User: What is the target?

Advisor: It is bL17, a protein of the large ribosomal subunit of Lawsonia intracellularis.

User: Where does the binder, a nanobody, sit on it?

The target sequence is: MRHKNSGKKLNRTPSHRKALFRNMANELIKHGKICTTETKAKELRRIVEPLITLALRNDLHSRRLAFQSMGDHQLVKHLFNNVAPAFVNVPGGYTRITRLALRRKGDCAPMAMIEFTCQKIDEKSI

The starting nanobody is: QVQLQESGGGLVQAGGSLRLSCAVSGSDLDPVLVGWYRQAPGKQREFVASINAGGNLYYRDSVKGRFTISRDNAKNTVYLQMNSLKPEDTAVYYCNARMTPKGNPYELHQYWGQGTQVTVSS

Folding the sequences together gives this model.
Amino acid sequence: MRHKNSGKKLNRTPSHRKALFRNMANELIKHGKICTTETKAKELRRIVEPLITLALRNDLHSRRLAFQSMGDHQLVKHLFNNVAPAFVNVPGGYTRITRLALRRKGDCAPMAMIEFTCQKIDEKSI
Amino acid sequence: QVQLQESGGGLVQAGGSLRLSCAVSGSDLDPVLVGWYRQAPGKQREFVASINAGGNLYYRDSVKGRFTISRDNAKNTVYLQMNSLKPEDTAVYYCNARMTPKGNPYELHQYWGQGTQVTVSS
């Protein structure tokens, strides 16, 4: 029986992990791309793509749910007004993860870039 | 078991008008986006217009000002009013509905209609 072995390596409170991924999601939404470890990029995709689905719906309930996750009123407006419209004609796959040759110093963690797959440019949809 | 029932296609001369309808029924899913795509022979299917649950309207640039999308929530029907039609608008027009399950507003499901032919003669 595993006692707490994986828990010690992830011995952060749920609040700390939630805050970490909230901050990374907000940076991705703000900048359109970020660099992080490959493991974090994969987890971040699972958090951000559902936020795009909420923003595509764009009703009051969806905005409240997005605010609960993001905690930043201005970034929620940015997500809903500027980011999500690029995906109106895209049914899924809103982010792309590209592995980088560069590894983080210290622990040599594999690094990746996570970015949105579409910009709001109408010529690309033709 | 979502059903999309399209109507309103046909033959019209350039400069004319048509109104497409898409009735969405038979679902315990909530709509996120409902709208139209079109496909001309030998070309890829392309986005035309959509309306989301929040009431936002989206148009392909080449149809802005000529096409108007609208919704009647009582009938669960979305309309595409097509004015000032041009021969390049000739295509099969498909209704598309993207929907999420009740209680899970994060998981999109996508449905297509059978298509309705729009032909614009010069």
């Amino acid at each position: 029986m595993r006692h707490k072995n994986s828990g010690k390596k992830l011995n952060r409170t749920p609040s700390h992990r939630k805050a970490l991924f909230r901050n990374m999601a907000n940076e991705l939404i703000k900048h359109g791309k970020i660099c992080t470890t490959e493991t974090k990029a994969k987890e971040l995709r699972r958090i951000v793509e559902p936020l795009i689905t909420l923003a595509l719906r764009n009703d009051l309930h969806s905005r409240r749910l997005a605010f609960q996750s993001m905690g930043d009123h201005q970034l929620v407006k940015h997500l809903f007004n500027n980011v999500a419209p690029a995906f109106v004609n895209v049914p899924g796959g809103y982010t792309r993860i590209t592995r980088l040759a560069l590894r983080r110093k210290g622990d040599c963690a594999p690094m990746a870039m996570i970015e949105f797959t579409c910009q709001k440019i109408d010529e690309k949809s033709i | 078991q979502v059903q999309l029932q399209e109507s309103g296609g046909g033959l019209v001369q350039a400069g004319g008008s048509l109104r497409l309808s898409c009735a969405v029924s038979g679902s315990d899913l909530d709509p996120v986006l409902v709208g139209w795509y079109r496909q001309a022979p030998g070309k890829q299917r392309e986005f035309v217009a959509s309306i989301n649950a929040g009431g936002n309207l989206y148009y392909r640039d080449s149809v802005k000002g000529r096409f108007t999308i609208s919704r009647d929530n009582a009938k669960n029907t979305v309309y595409l009013q097509m004015n000032s039609l041009k021969p390049e608008d000739t295509a099969v027009y498909y209704c598309n509905a993207r929907m999420t399950p009740k209680g899970n507003p994060y998981e999109l499901h996508q449905y297509w209609g059978q298509g309705t032919q729009v032909t614009v003669s010069s």

Advisor: It covers a helical surface around the target's L54, L56 and R57, and the stretch from V88 to Y94, which runs into a loop. All three CDRs and some framework residues take part. Numbering is sequential along each chain, with no antibody scheme. All structures and outcomes here come from computational prediction, so real binding may differ.

User: What does N52→R in CDR2 do?

Advisor: This candidate ranks worse than the starting design, which remains the template, meaning the best so far. Asparagine hydrogen bonds to the backbone of target L56, and arginine also reaches the backbone of A55 and F80. However, binder G54 loses its backbone bond to target R57, and binder F47 leaves target V88. Those losses may outweigh the gains.

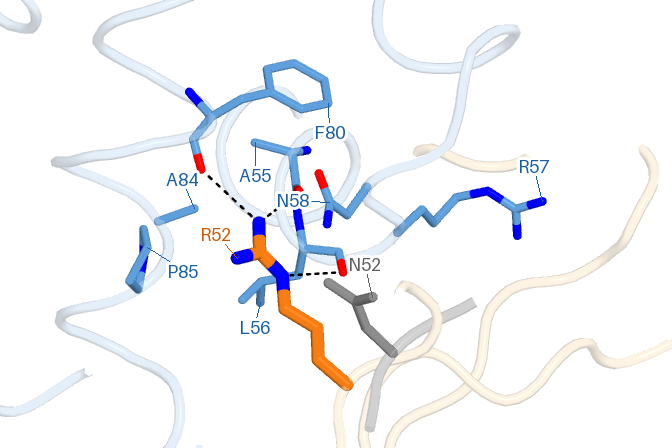
N52→R is shown near target A55, L56 and F80, with the old side chain gray, the new one orange and target residues blue. Throughout, dashed lines are the polar contacts of just the one model drawn; the text goes by what most predictions agree on, which may be fewer bonds.

User: What about N52→G, Y58→K and L108→M together?

Advisor: Predicted binding is far weaker, and the nanobody has no reliable placement. In the template, these residues bond to target L56 and rest against V88 and T53, respectively. With all three changed, the cause cannot be isolated.

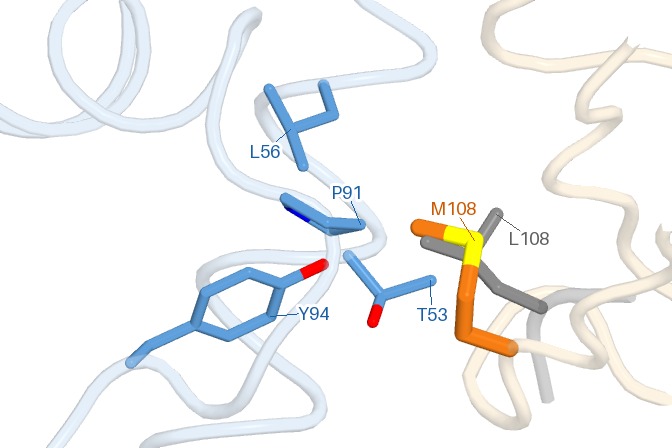
L108→M is shown with target T53, L56, P91 and Y94.

User: And S50→R, R98→L and Y106→I?

Advisor: They are predicted to destabilize the complex greatly, leaving its geometry uncertain. Binder S50 only grazes target V88, while Y106 covers target P50 and L54. Leucine cannot replace the hydrogen bonds from R98 to the backbone of target V88 and V90, which is one plausible cause.

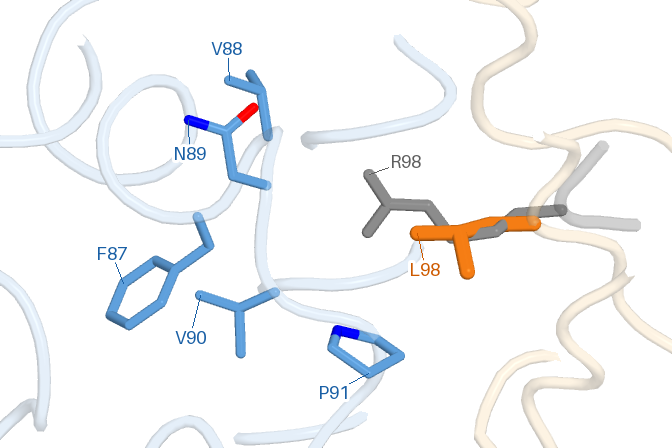
R98→L is shown beside the target stretch from F87 to P91.

User: Does P31→I in CDR1 matter?

Advisor: It ranks about the same, so the template stays. Proline and isoleucine both just brush target R57, which suggests this side chain adds little.

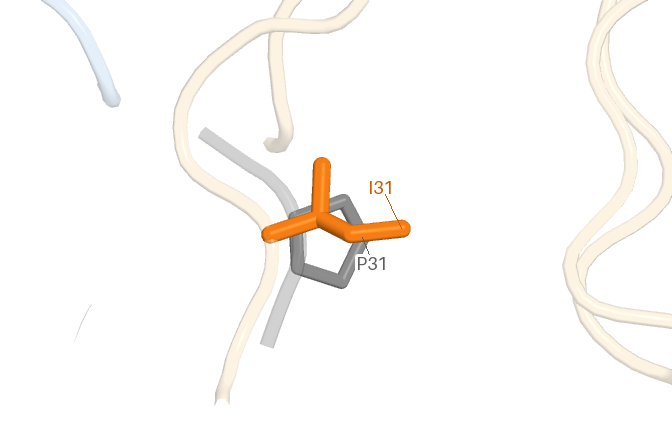
P31→I is shown with no target residue close enough to draw.

User: How does L108→E in CDR3 fare?

Advisor: It is predicted to boost binding, and becomes the template. Leucine simply lies against target T53. Glutamate keeps that contact and hydrogen bonds to T53 and Y94. Both carry hydroxyl groups, so a carboxylate probably suits this spot better than a hydrocarbon.

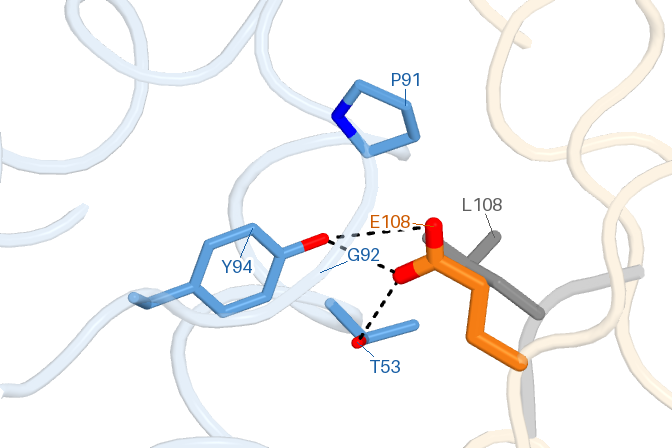
L108→E is shown with target T53, P91, G92 and Y94.

User: What happens with D30→Y, V32→E and S50→W?

Advisor: The candidate ranks far worse, with no dependable binding arrangement. Binder D30 and S50 have only marginal contacts in the template, but V32 nestles against target T53, L56 and R57. A charge there, or the bulk of the new rings, may be hard to accommodate.

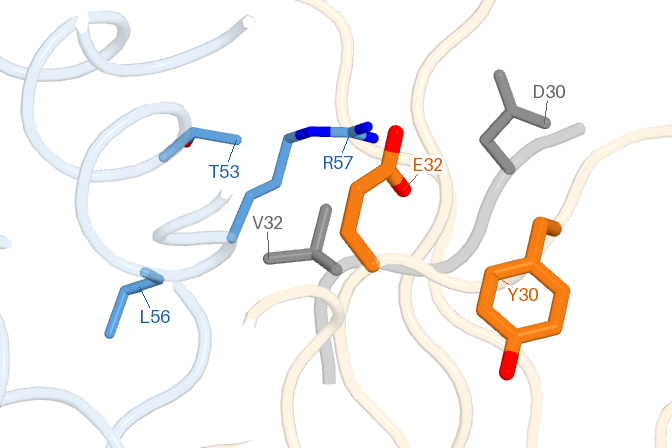
V32→E and D30→Y are overlaid on the template's pose near target T53, L56 and R57.

User: And P31→Q, N52→E and Y106→V?

Advisor: This set is predicted to diminish binding sharply, and no clear pose emerges. Binder P31 is peripheral. Glutamate at 52 cannot donate a hydrogen bond to the backbone of target L56, and valine at 106 has less reach toward P50 and L54. Either could contribute.

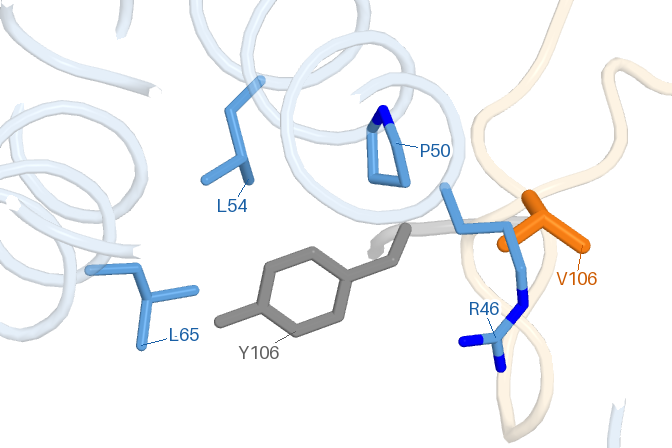
Y106→V is overlaid on the template's pose near target R46, P50, L54 and L65.

User: What do A53→G in CDR2 and Q110→H in CDR3 do?

Advisor: Together they are predicted to stabilize the complex, and both enter the template. Glycine gives up most of alanine's contact with target R57, while histidine sits against target P91 as glutamine does. Binder Y37 gains a bond to the backbone of target N89, and binder R98 loses one to V90. These contacts do not clearly explain the gain or show which substitution supplies it.

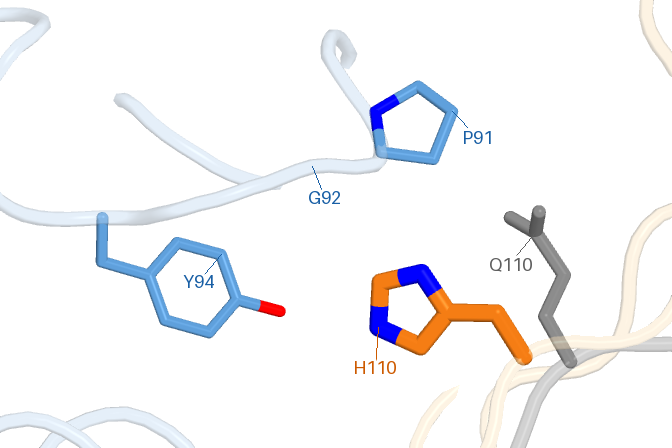
Q110→H is shown with target P91, G92 and Y94.

User: What about D30→E in CDR1?

Advisor: Predicted binding is essentially unchanged, and the template keeps D30. The longer acid still only skims target R57.

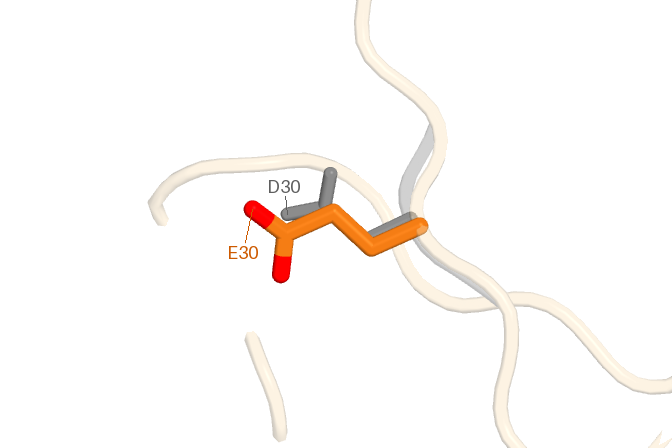
D30→E is shown with no target residue near enough to include.

User: How do G53→Q, T100→Q and Y106→M fare?

Advisor: They rank far worse, and the nanobody's position becomes uncertain. In the template, binder G53 lies at the edge of target R57, T100 hydrogen bonds to that arginine, and Y106 covers target P50 and L54. The glutamines might crowd R57, though losing the ring could also matter.

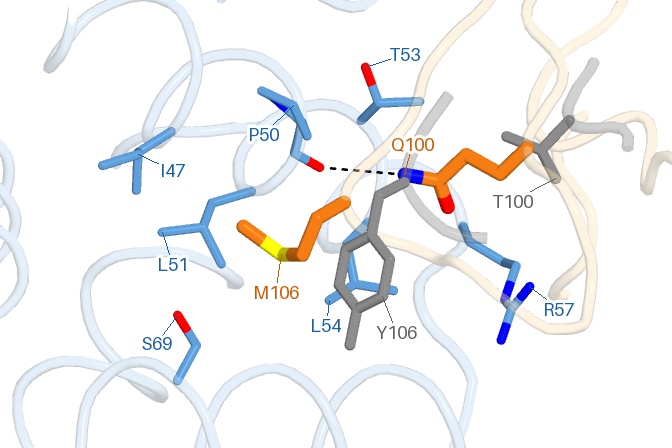
Y106→M and T100→Q are shown with target residues including P50, L54 and R57.

User: And E107→A in CDR3?

Advisor: The ranking hardly moves, so E107 stays. Neither side chain makes a lasting contact with the target.

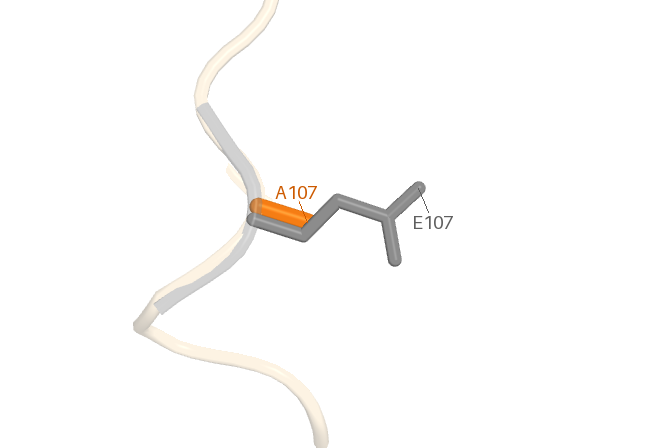
E107→A is shown without target residues, as none is close enough.

User: What does N52→R do alongside Y106→R?

Advisor: The pair ranks level with the template and is not carried forward. Binder R52 trades asparagine's contacts with target L56 and R57 for backbone bonds to A55 and F80, while lying along L56, N58 and V88. Binder R106 keeps tyrosine's contact with target P50 and L54, and adds bonds to S69 and the L65 backbone.

Elsewhere, binder D30 forms a salt bridge with target R57, and binder S50 and G53 gain bonds to the target backbone. Binder P31 and Y37 lose hydrogen bonds, so gains and losses may cancel.

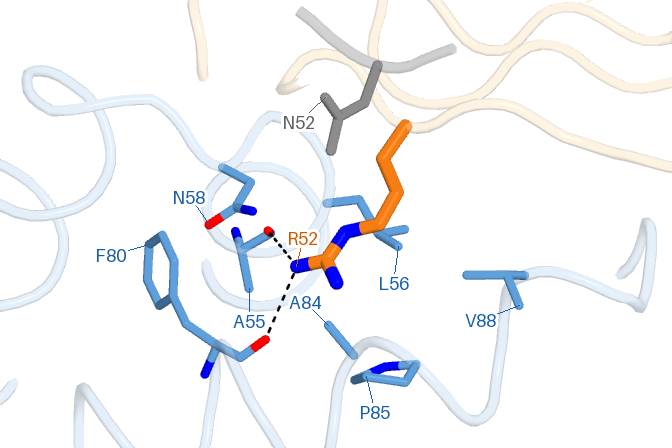
N52→R is shown with target A55, L56, N58, F80 and V88.

User: What about N52→R, T100→S and Y106→R?

Advisor: Predicted binding is stronger, and all three join the template. The arginines make much the same contacts as in the previous candidate, with R106 also leaning against target L65. Serine at 100 only brushes target R57, where threonine makes a hydrogen bond. The D30 salt bridge forms again, and binder Y37 moves its backbone bonding from target V88 and N89 to V90.

Only T100→S separates the two candidates, so it makes the difference in this setting. The smaller side chain may let CDR3 settle more comfortably, but the contacts do not establish that.

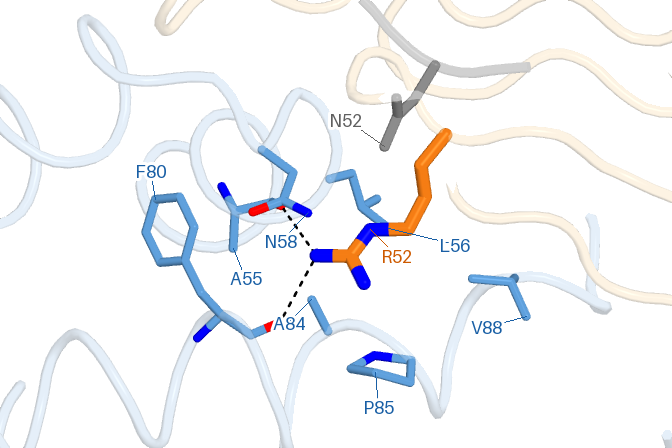
N52→R is shown among target A55, L56, N58, F80 and V88.

User: What comes of L33→Y and R52→M?

Advisor: The complex is predicted to be much less stable, with no trustworthy pose. Methionine cannot make arginine's bonds to the backbone of target A55 and F80, and tyrosine may be too large where binder L33 meets target V88. Their effects cannot be separated.

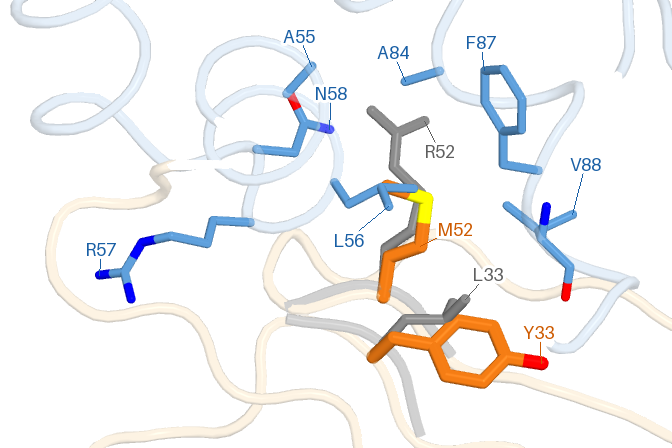
R52→M and L33→Y are overlaid on the template's pose near target A55, L56, N58 and V88.

User: Does E107→Q change anything?

Advisor: It makes no appreciable difference to predicted binding, and the template stands. Both residues barely reach target T53. As with alanine, the charge here seems dispensable.

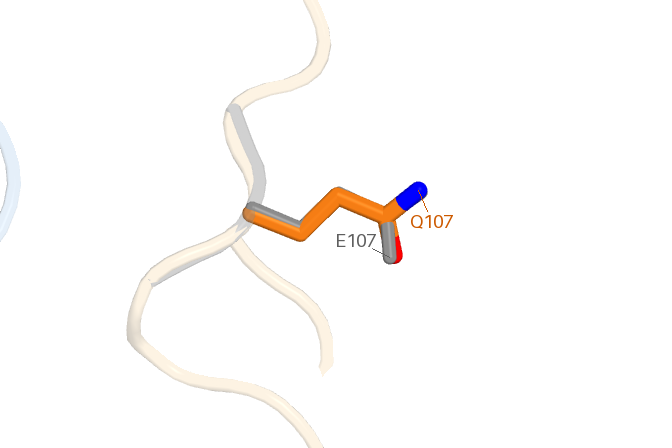
E107→Q is shown with no target residue within drawing range.

User: And R98→H in CDR3?

Advisor: It is predicted to diminish binding severely, leaving no convincing placement. Arginine hydrogen bonds to the backbone of target V90, and both bonds to and lies against Y94. Histidine is shorter and mostly uncharged, so it probably cannot span these partners. This lone substitution shows that the prediction depends on R98, consistent with the earlier candidate containing R98→L.

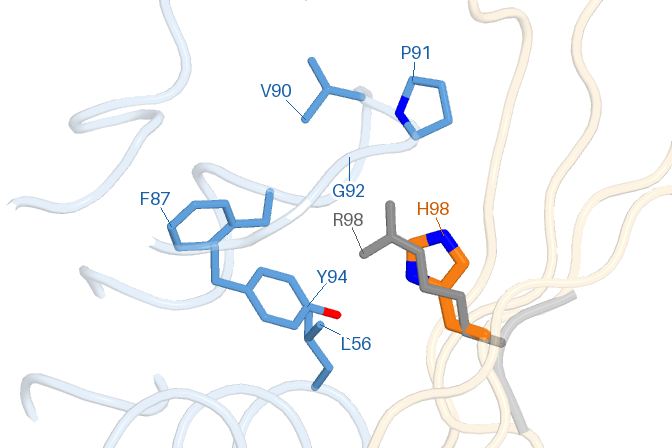
R98→H is overlaid on the template's pose near target V90, P91, G92 and Y94.

User: Which design is best overall?

Advisor: It is the template carrying N52→R, A53→G, T100→S, Y106→R, L108→E and Q110→H. It ranks far better than the start, and its interface is predicted with confidence.

Its sequence is: QVQLQESGGGLVQAGGSLRLSCAVSGSDLDPVLVGWYRQAPGKQREFVASIRGGGNLYYRDSVKGRFTISRDNAKNTVYLQMNSLKPEDTAVYYCNARMSPKGNPREEHHYWGQGTQVTVSS

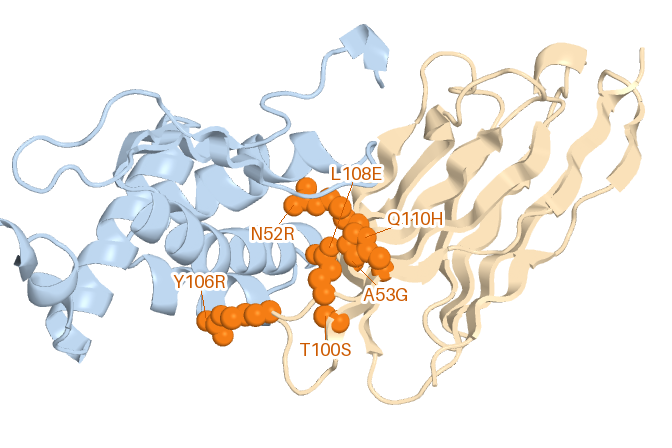
The whole final complex is shown with the target pale blue, the binder pale orange and side chains that differ from the start as orange spheres.

User: What does this target want from a binder?

Advisor: The predictions favor polar side chains that reach its backbone and hydroxyl groups. The clearest cases are arginine at binder position 98, facing target V90 and Y94, and glutamate at 108, facing T53 and Y94. Arginines at 52 and 106 offer long stems for nonpolar contact and tips for hydrogen bonding, but improve the ranking only together with serine at 100. R52 alone ranks worse in the starting design.

Around these, the favored design keeps binder V32 against target L56, L33 and Y58 against target V88, and P105 against target L54 and L65. Framework Y37, F47 and W112 meet the target loop from N89 to P91. Binder D30 pairs with target R57, and the glycines at 53 and 54 bond backbone to backbone with target L56 and R57.

Positions 31 and 107 tolerate the single substitutions tried. The predictions argue most clearly against shortening R98. They also caution against removing the hydrogen bond donor at 52 or adding bulk at 33, 50, 53 or 100, though that evidence comes only from combined substitutions.